# Substitutions in a minibinder against the flavoprotein FprA

The target was the type A flavoprotein FprA from Syntrophoarchaeum.

Target sequence: MTKVLVVYYSRTKNTERMAEAIAEGVESAGSEAILKSVYSVNNDDVLAADAIIAGTPTQNKRVPSKMMSFINGLNDLELDGKLGASFGSYGWSGEAVGILNSELEKIGIKLAGKGLRIKRTPKDKDLDRCRELGRTVVEAAS

Starting binder sequence: DEDVKTISLAKIIESIENIDEFAVRVTFSDGSVVEIYDEDIGAVYQSLTAVIGKLREFTLVLENGKYYLDGMKRLR

Here is the predicted structure of the unmutated complex.
Amino acid sequence: MTKVLVVYYSRTKNTERMAEAIAEGVESAGSEAILKSVYSVNNDDVLAADAIIAGTPTQNKRVPSKMMSFINGLNDLELDGKLGASFGSYGWSGEAVGILNSELEKIGIKLAGKGLRIKRTPKDKDLDRCRELGRTVVEAAS
Amino acid sequence: DEDVKTISLAKIIESIENIDEFAVRVTFSDGSVVEIYDEDIGAVYQSLTAVIGKLREFTLVLENGKYYLDGMKRLR
Repeated sequence: MTKVLVVYYSRTKNTERMAEAIAEGVESAGSEAILKSVYSVNNDDVLAADAIIAGTPTQNKRVPSKMMSFINGLNDLELDGKLGASFGSYGWSGEAVGILNSELEKIGIKLAGKGLRIKRTPKDKDLDRCRELGRTVVEAAS
Repeated sequence: DEDVKTISLAKIIESIENIDEFAVRVTFSDGSVVEIYDEDIGAVYQSLTAVIGKLREFTLVLENGKYYLDGMKRLR
């Protein structure tokens, strides 16, 4: 069974809601979703996953330090060619998803889906887009 | 829902005060005040600070009882 790690950082619950919907999409496509915050994720979660979907809000036009610490720690692992995607909520500006995509590629992760940015509080249509991202990653990993 | 209200203010910012982890209070030269929320309030603060003392049109969105900055531009 394909395993997809959905790992996120969130302060206002916006990115967390996206992560939950992405995990729903992964499971609706027949794969196992492992949903973890950056505070609870460990190397075994990352190594066991066929794909990694990483999510973060934008803070100060950047990736928040908690998410960057997680990403930097991935350099200690052999992840070349592993599938990945990025997502996040944003407010005034939304640079973090694009930066996260670049950081994942630097590690050797192949981006399987579009980065998904949702402005402010996700609405039902936004959560449907999150579910579709989850399904797209499963399809790319199968 | 679709009850998102958009308003425009043509005003000059006199000062900005951080009031919350996710909010600033903007005082305009005419004495009026608005509290602006954003999950990235630091980016809002930087953008608003750059235009202190300058006449701008600010677009605010009312969502879930809070105002969010959705645009600012020179008047024309």

Every structure and outcome here was computed, and no affinity was measured.

## Step 1: Ala43 to Asp and Tyr68 to Ala

Ala43, in the binder's first helix, rested against target Lys61, while Tyr68, in its sixth strand, lay against target Arg120. In the prediction, the two substitutions seemed to diminish affinity, and the starting design was kept. The variant had no reliable placement on the target. Aspartate may have fitted poorly despite the nearby lysine, or losing the tyrosine ring may have removed useful packing.

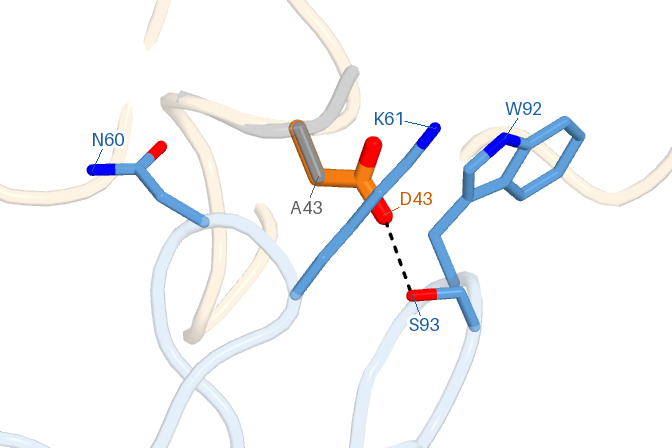
Ala43 to Asp near target Asn60, Lys61, Trp92 and Ser93, with the old side chain gray, the new one orange and target residues blue. Each close-up shows one of several predicted models, with close polar atoms joined by dashes; the text counts only contacts that most of the models share.

## Step 2: Asp38 to Asn

Binder Asp38, in a loop, lay against target Gly91 and Trp92 and hydrogen-bonded to the Trp92 backbone. Against the best design so far, this substitution was predicted to leave binding about the same, and it was not adopted. Asn38 touched Gly91 and bonded to that residue's backbone instead. Binder Glu39 gained packing against target Thr12, and binder Ala43 against Trp92. One backbone bond had apparently replaced another, suggesting that the negative charge was dispensable here.

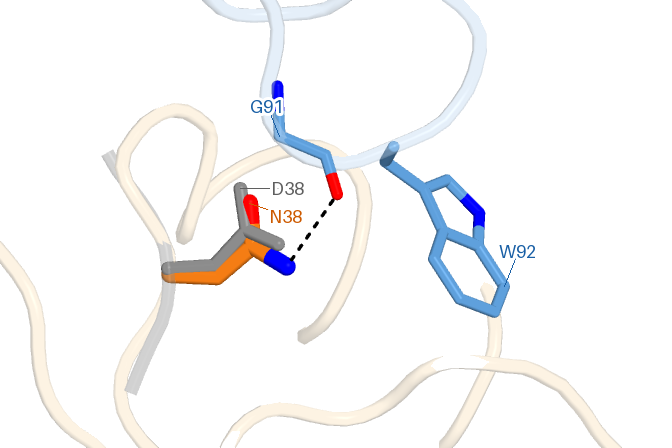
Asp38 to Asn beside target Gly91 and Trp92.

## Step 3: Val4 to Glu

Val4, in a loop near the binder's N-terminus, had no lasting contact with the target. The sequence containing Glu4 was predicted to bind more tightly and became the best design so far. Glu4 made no steady contact either, although binder Asp40 gained a hydrogen bond to target Ser93. The contacts offered little explanation, but added negative charge may have suited a site rich in lysine and arginine.

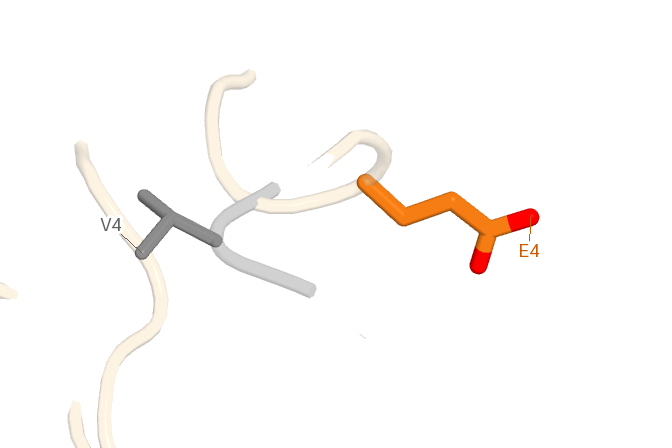
Val4 to Glu, with the old binder laid onto the new pose and no target residue near enough to be drawn.

## Step 4: Asp38 to Leu and Asp40 to Leu

Binder Asp38 bonded to the backbone of target Trp92. In the same loop, Asp40 lay against target Thr58 and Gln59 and hydrogen-bonded to Ser93 and the backbones of Asn60 and Lys61. The two leucines seemed to diminish predicted affinity sharply and were discarded. No trustworthy complex emerged. Leucine side chains cannot form hydrogen bonds, so the target's backbone groups probably lost their partners, though the cost of each substitution was unknown.

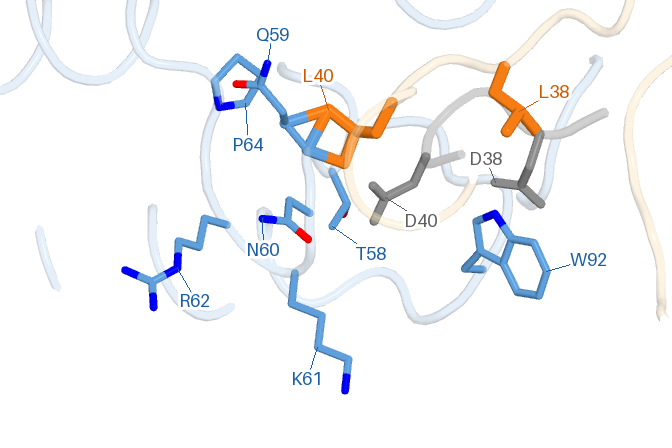
Asp38 to Leu and Asp40 to Leu near target Thr58, Gln59, Asn60, Lys61 and Trp92.

## Step 5: Ala43 to Gly and Gln46 to Ala

Both positions lay in the binder's first helix, where Ala43 pressed against target Lys61 and Gln46 only grazed it. Against the best design so far, the pair was predicted to make a much poorer binder and was dropped. Its position on the target was uncertain. Glycine removes a methyl group and tends to destabilize helices, which could explain the loss, but shortening Gln46 may also have contributed.

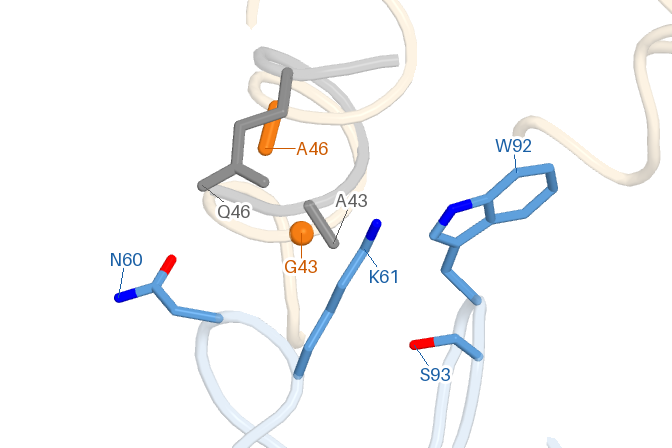
Ala43 to Gly and Gln46 to Ala near target Asn60, Lys61, Trp92 and Ser93.

## Step 6: Phe22 to Tyr and Gly71 to Phe

Binder Phe22 reached from a loop to target Arg11 and Thr12, and Gly71, in the sixth strand, brushed target Trp92. The sequence containing both substitutions was predicted to bind far more loosely and was set aside. It gave no dependable pose. A ring in place of glycine could have crowded the interface or strained the strand, and the tyrosine hydroxyl may have been unwelcome too.

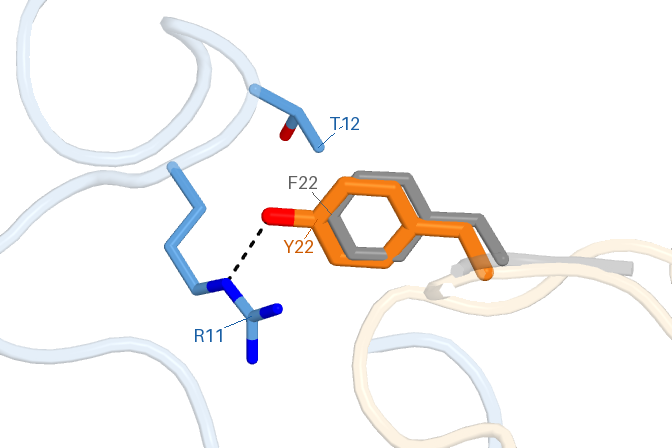
Phe22 to Tyr beside target Arg11 and Thr12.

## Step 7: Ser15 to Ala and Ser47 to Asp

Ser15, in the binder's second strand, made no steady target contact. Ser47, in the first helix, touched target Trp92 and hydrogen-bonded to it. The pair seemed to enhance affinity in the prediction, and both were carried forward. Ala15 stayed out of the interface, while Asp47 kept the hydrogen bond and added a salt bridge to target Lys61. A carboxylate serving both residues was the likeliest reason for the gain, although neither substitution was tested alone.

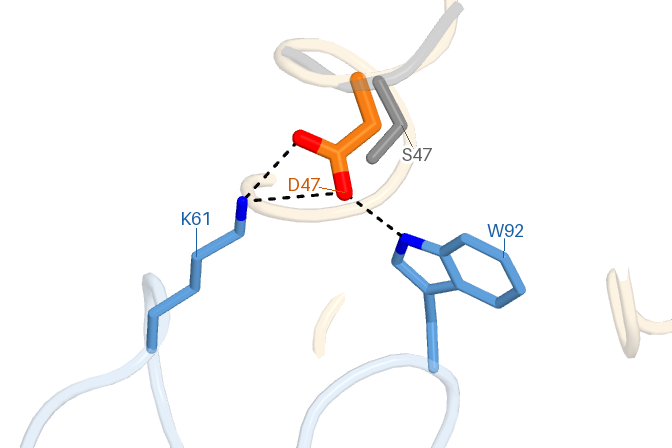
Ser47 to Asp beside target Lys61 and Trp92.

## Step 8: Asp1 to Tyr and Asp47 to Leu

Asp1, at the binder's N-terminus, had no persistent partner, whereas Asp47 engaged target Lys61 and Trp92. Against the best design so far, these substitutions were predicted to leave a far weaker binder, and neither was kept. The complex could not be modelled with confidence. Leucine could supply neither the salt bridge nor the hydrogen bond, which probably mattered, but the pair also removed two negative charges from a binder facing a basic site.

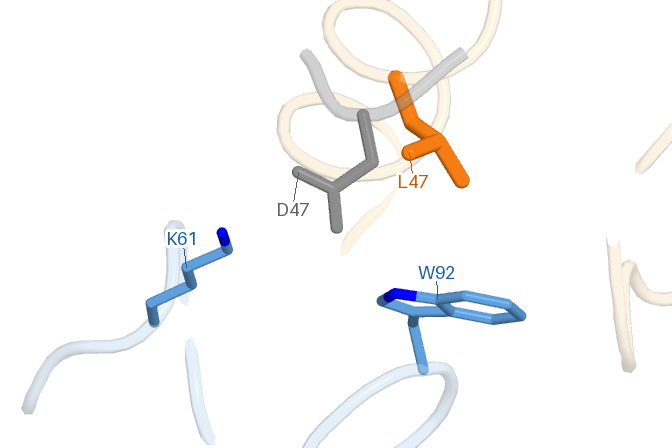
Asp47 to Leu beside target Lys61 and Trp92.

## Step 9: Gly71 to Ser

Binder Gly71 made only glancing contact with target Trp92. The sequence containing Ser71 was predicted to bind more loosely, so glycine stayed. Serine touched Trp92 just as lightly, and the contacts did not account for the decline. Together with the phenylalanine variant in step 6, this suggested that the position needed glycine's small size or backbone freedom.

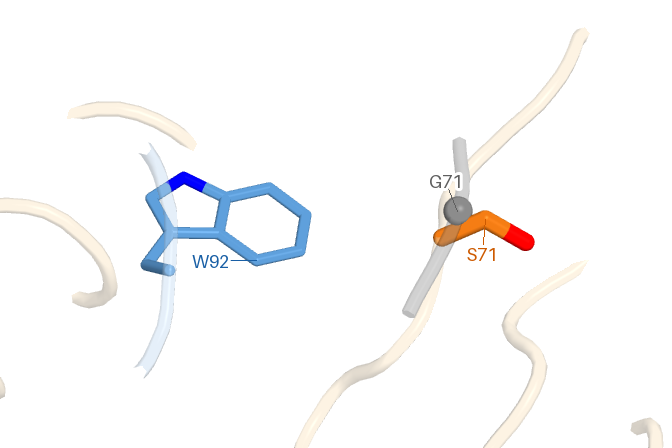
Gly71 to Ser beside target Trp92.

## Step 10: Asp38 to Asn and Leu60 to Phe

Binder Asp38 still touched target Gly91 and Trp92 and bonded to the Trp92 backbone. Binder Leu60, in the fifth strand, had no steady target contact. Together the substitutions seemed to enhance predicted affinity, giving a new best design so far.

Asn38 again bonded to the Gly91 backbone, and Phe60 stayed clear of the target. Binder Glu39 gained packing on Gly91, Ala43 gained it on Trp92, and Asp70 added a backbone hydrogen bond with target Lys119. Glu39 lost its bonds to target Thr12 and the Tyr90 backbone, and Asp40 lost contact with Thr58. Since Asn38 alone had been neutral in step 2, Phe60 may have helped by adjusting the binder's own packing, but it was never isolated and the background had changed.

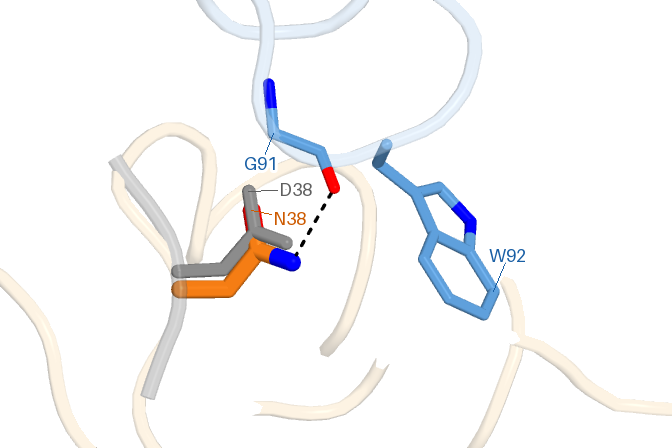
Asp38 to Asn beside target Gly91 and Trp92.

## Step 11: Phe22 to Gln

The ring of binder Phe22 now rested on target Thr12. Against the best design so far, glutamine was predicted to make a much poorer binder and was rejected. Gln22 only skimmed target Arg11 and Thr12. Binder Tyr68 gained contact with target Arg120, but Ala43 and Met72 both lost their packing on Trp92. The nonpolar ring probably helped seat the whole binder in a way that a flexible, polar side chain could not.

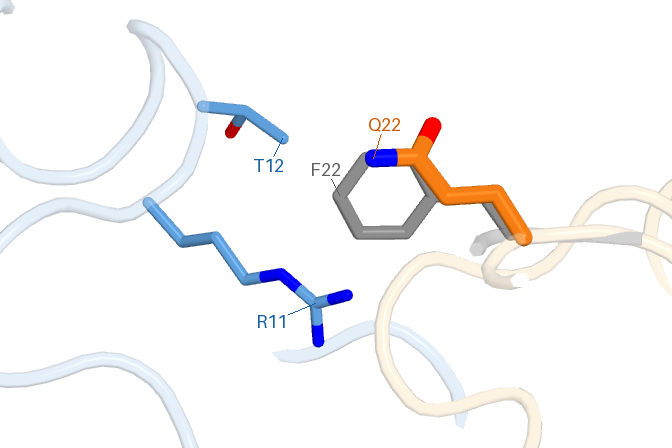
Phe22 to Gln beside target Arg11 and Thr12.

## Step 12: Asn38 to Val and Ala43 to Met

Binder Asn38 touched target Gly91 and bonded to its backbone, and Ala43 sat against target Lys61 and Trp92. The sequence containing Val38 and Met43 was predicted to bind much more loosely and was not retained. No convincing pose was found. Valine, like leucine earlier, lacked a side chain able to bond to the backbone, while methionine may have been too long for alanine's space.

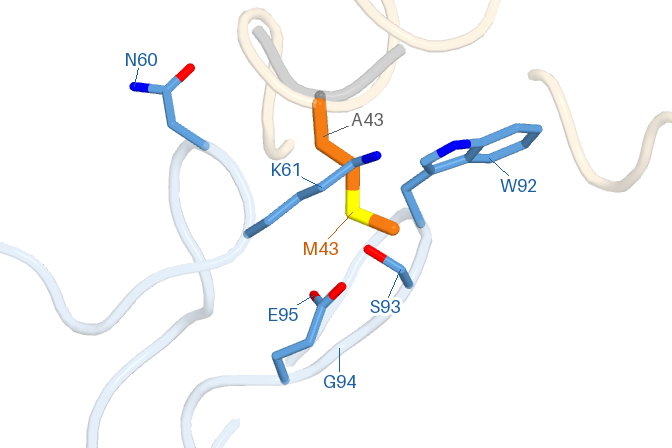
Ala43 to Met, with the variant laid onto the earlier design's pose, near target Asn60, Lys61, Trp92 and Ser93.

## Step 13: Glu4 to Lys and Glu39 to Tyr

By this stage binder Glu4 formed salt bridges with target Arg120 and Lys123. Binder Glu39, in a loop, hydrogen-bonded to target Asn14 and Ser89 and lay against Ser89, Tyr90 and Gly91. The substitutions seemed to diminish modelled affinity severely and were abandoned. The binder had no reliable position. Lys4 would have faced like charges, and a bulky Tyr39 probably could not reproduce the carboxylate's bonds, so either might have been responsible.

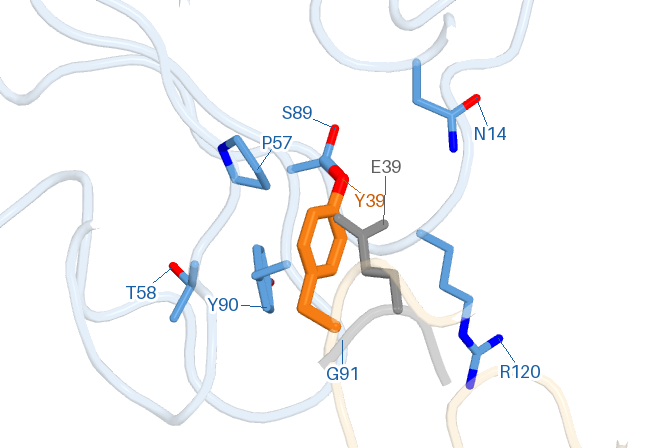
Glu39 to Tyr near target Asn14, Ser89, Tyr90 and Gly91.

## Step 14: Gly42 to His and Asp47 to Trp

In the binder's first helix, Gly42 grazed target Asn60, and Asp47 bonded to target Lys61 and Trp92. Against the best design so far, the pair was predicted to leave a far poorer binder and was discarded. The pose was again unresolved. Two large rings may have crowded this face of the helix, and tryptophan could not maintain the salt bridge.

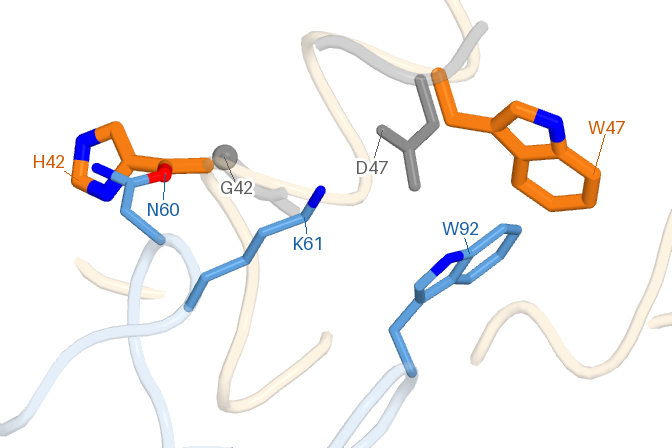
Gly42 to His and Asp47 to Trp near target Asn60, Lys61 and Trp92.

## Step 15: Ala43 to Glu and Leu69 to Lys

Binder Ala43 touched target Lys61 and Trp92, and Leu69, in the sixth strand, also lay against Trp92. The sequence containing both substitutions was predicted to bind far more loosely and was dropped. It produced no credible complex. Placing two charged side chains where nonpolar ones had covered the tryptophan was a plausible cause.

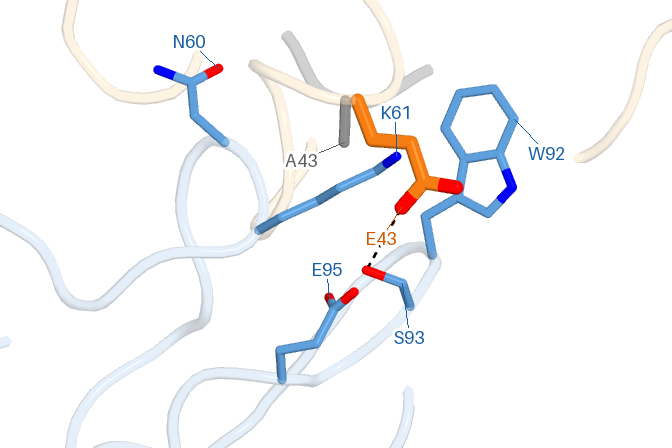
Ala43 to Glu near target Asn60, Lys61, Trp92 and Glu95.

## Step 16: Ala43 to Arg and Asp70 to Arg

Binder Ala43 lay against target Lys61 and Trp92. Asp70, in the sixth strand, formed salt bridges with target Lys119 and Arg120 and a backbone hydrogen bond with Lys119. The two arginines seemed to diminish predicted affinity greatly and were not kept. The binder could not be placed with confidence. Both substitutions put positive charge beside basic target residues, so repulsion was likely, perhaps with crowding at position 43.

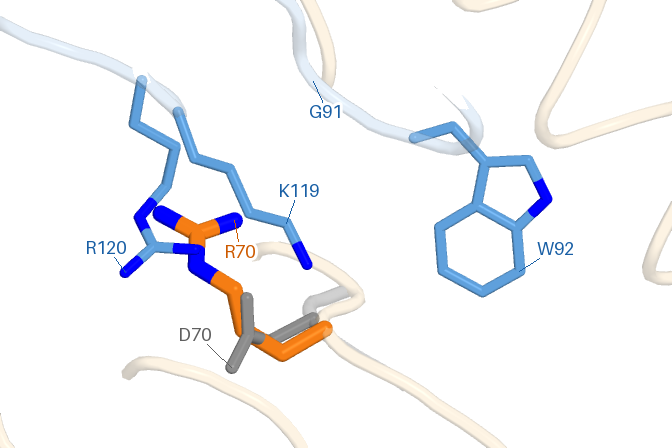
Asp70 to Arg, with the variant laid onto the earlier design's pose, near target Trp92, Lys119 and Arg120.

## The final design and what the predictions favored

The best design overall came from step 10 and carried Val4 to Glu, Ser15 to Ala, Asp38 to Asn, Ser47 to Asp and Leu60 to Phe. It was predicted to bind far better than the starting design, with a confidently modelled interface.

Final binder sequence: DEDEKTISLAKIIEAIENIDEFAVRVTFSDGSVVEIYNEDIGAVYQDLTAVIGKLREFTFVLENGKYYLDGMKRLR

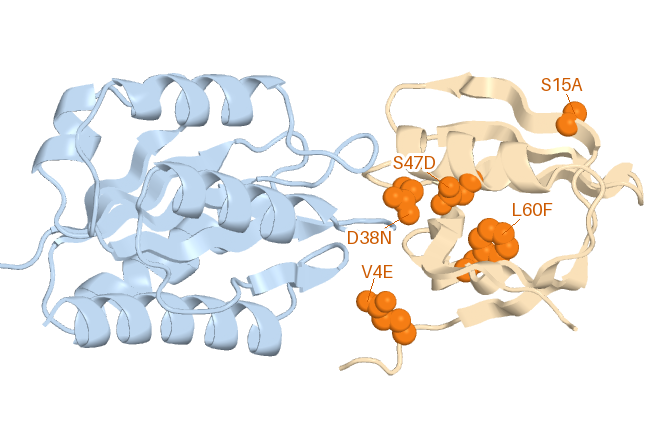
The whole final complex, with the target pale blue, the binder pale orange and the side chains that differ from the start as orange spheres.

The predictions favored acidic side chains facing the target's basic residues. Binder Glu4 paired with Arg120 and Lys123, Glu21 with Arg11, Asp47 with Lys61, and Asp70 with Lys119 and Arg120. They also favored polar groups in the binder's central loop: Asn or Asp at 38 and Asp at 40 for the target's backbone, and Glu at 39 for target Asn14 and Ser89.

Nonpolar packing centered on target Trp92, which was covered by binder Ala43, Val44, Leu69 and Met72. Binder Phe22 lay on target Thr12, and binder Val61 on Arg120. Alanine appeared to suit position 43, since every variant that changed it fared worse, although each carried a second substitution.

Single substitutions argued against giving up the ring at 22 or the glycine at 71. Less directly, the paired substitutions argued against positive charge at 4 or 70, hydrophobic replacements at 38 to 40 or 47, and bulk or charge at the nonpolar positions around target Trp92.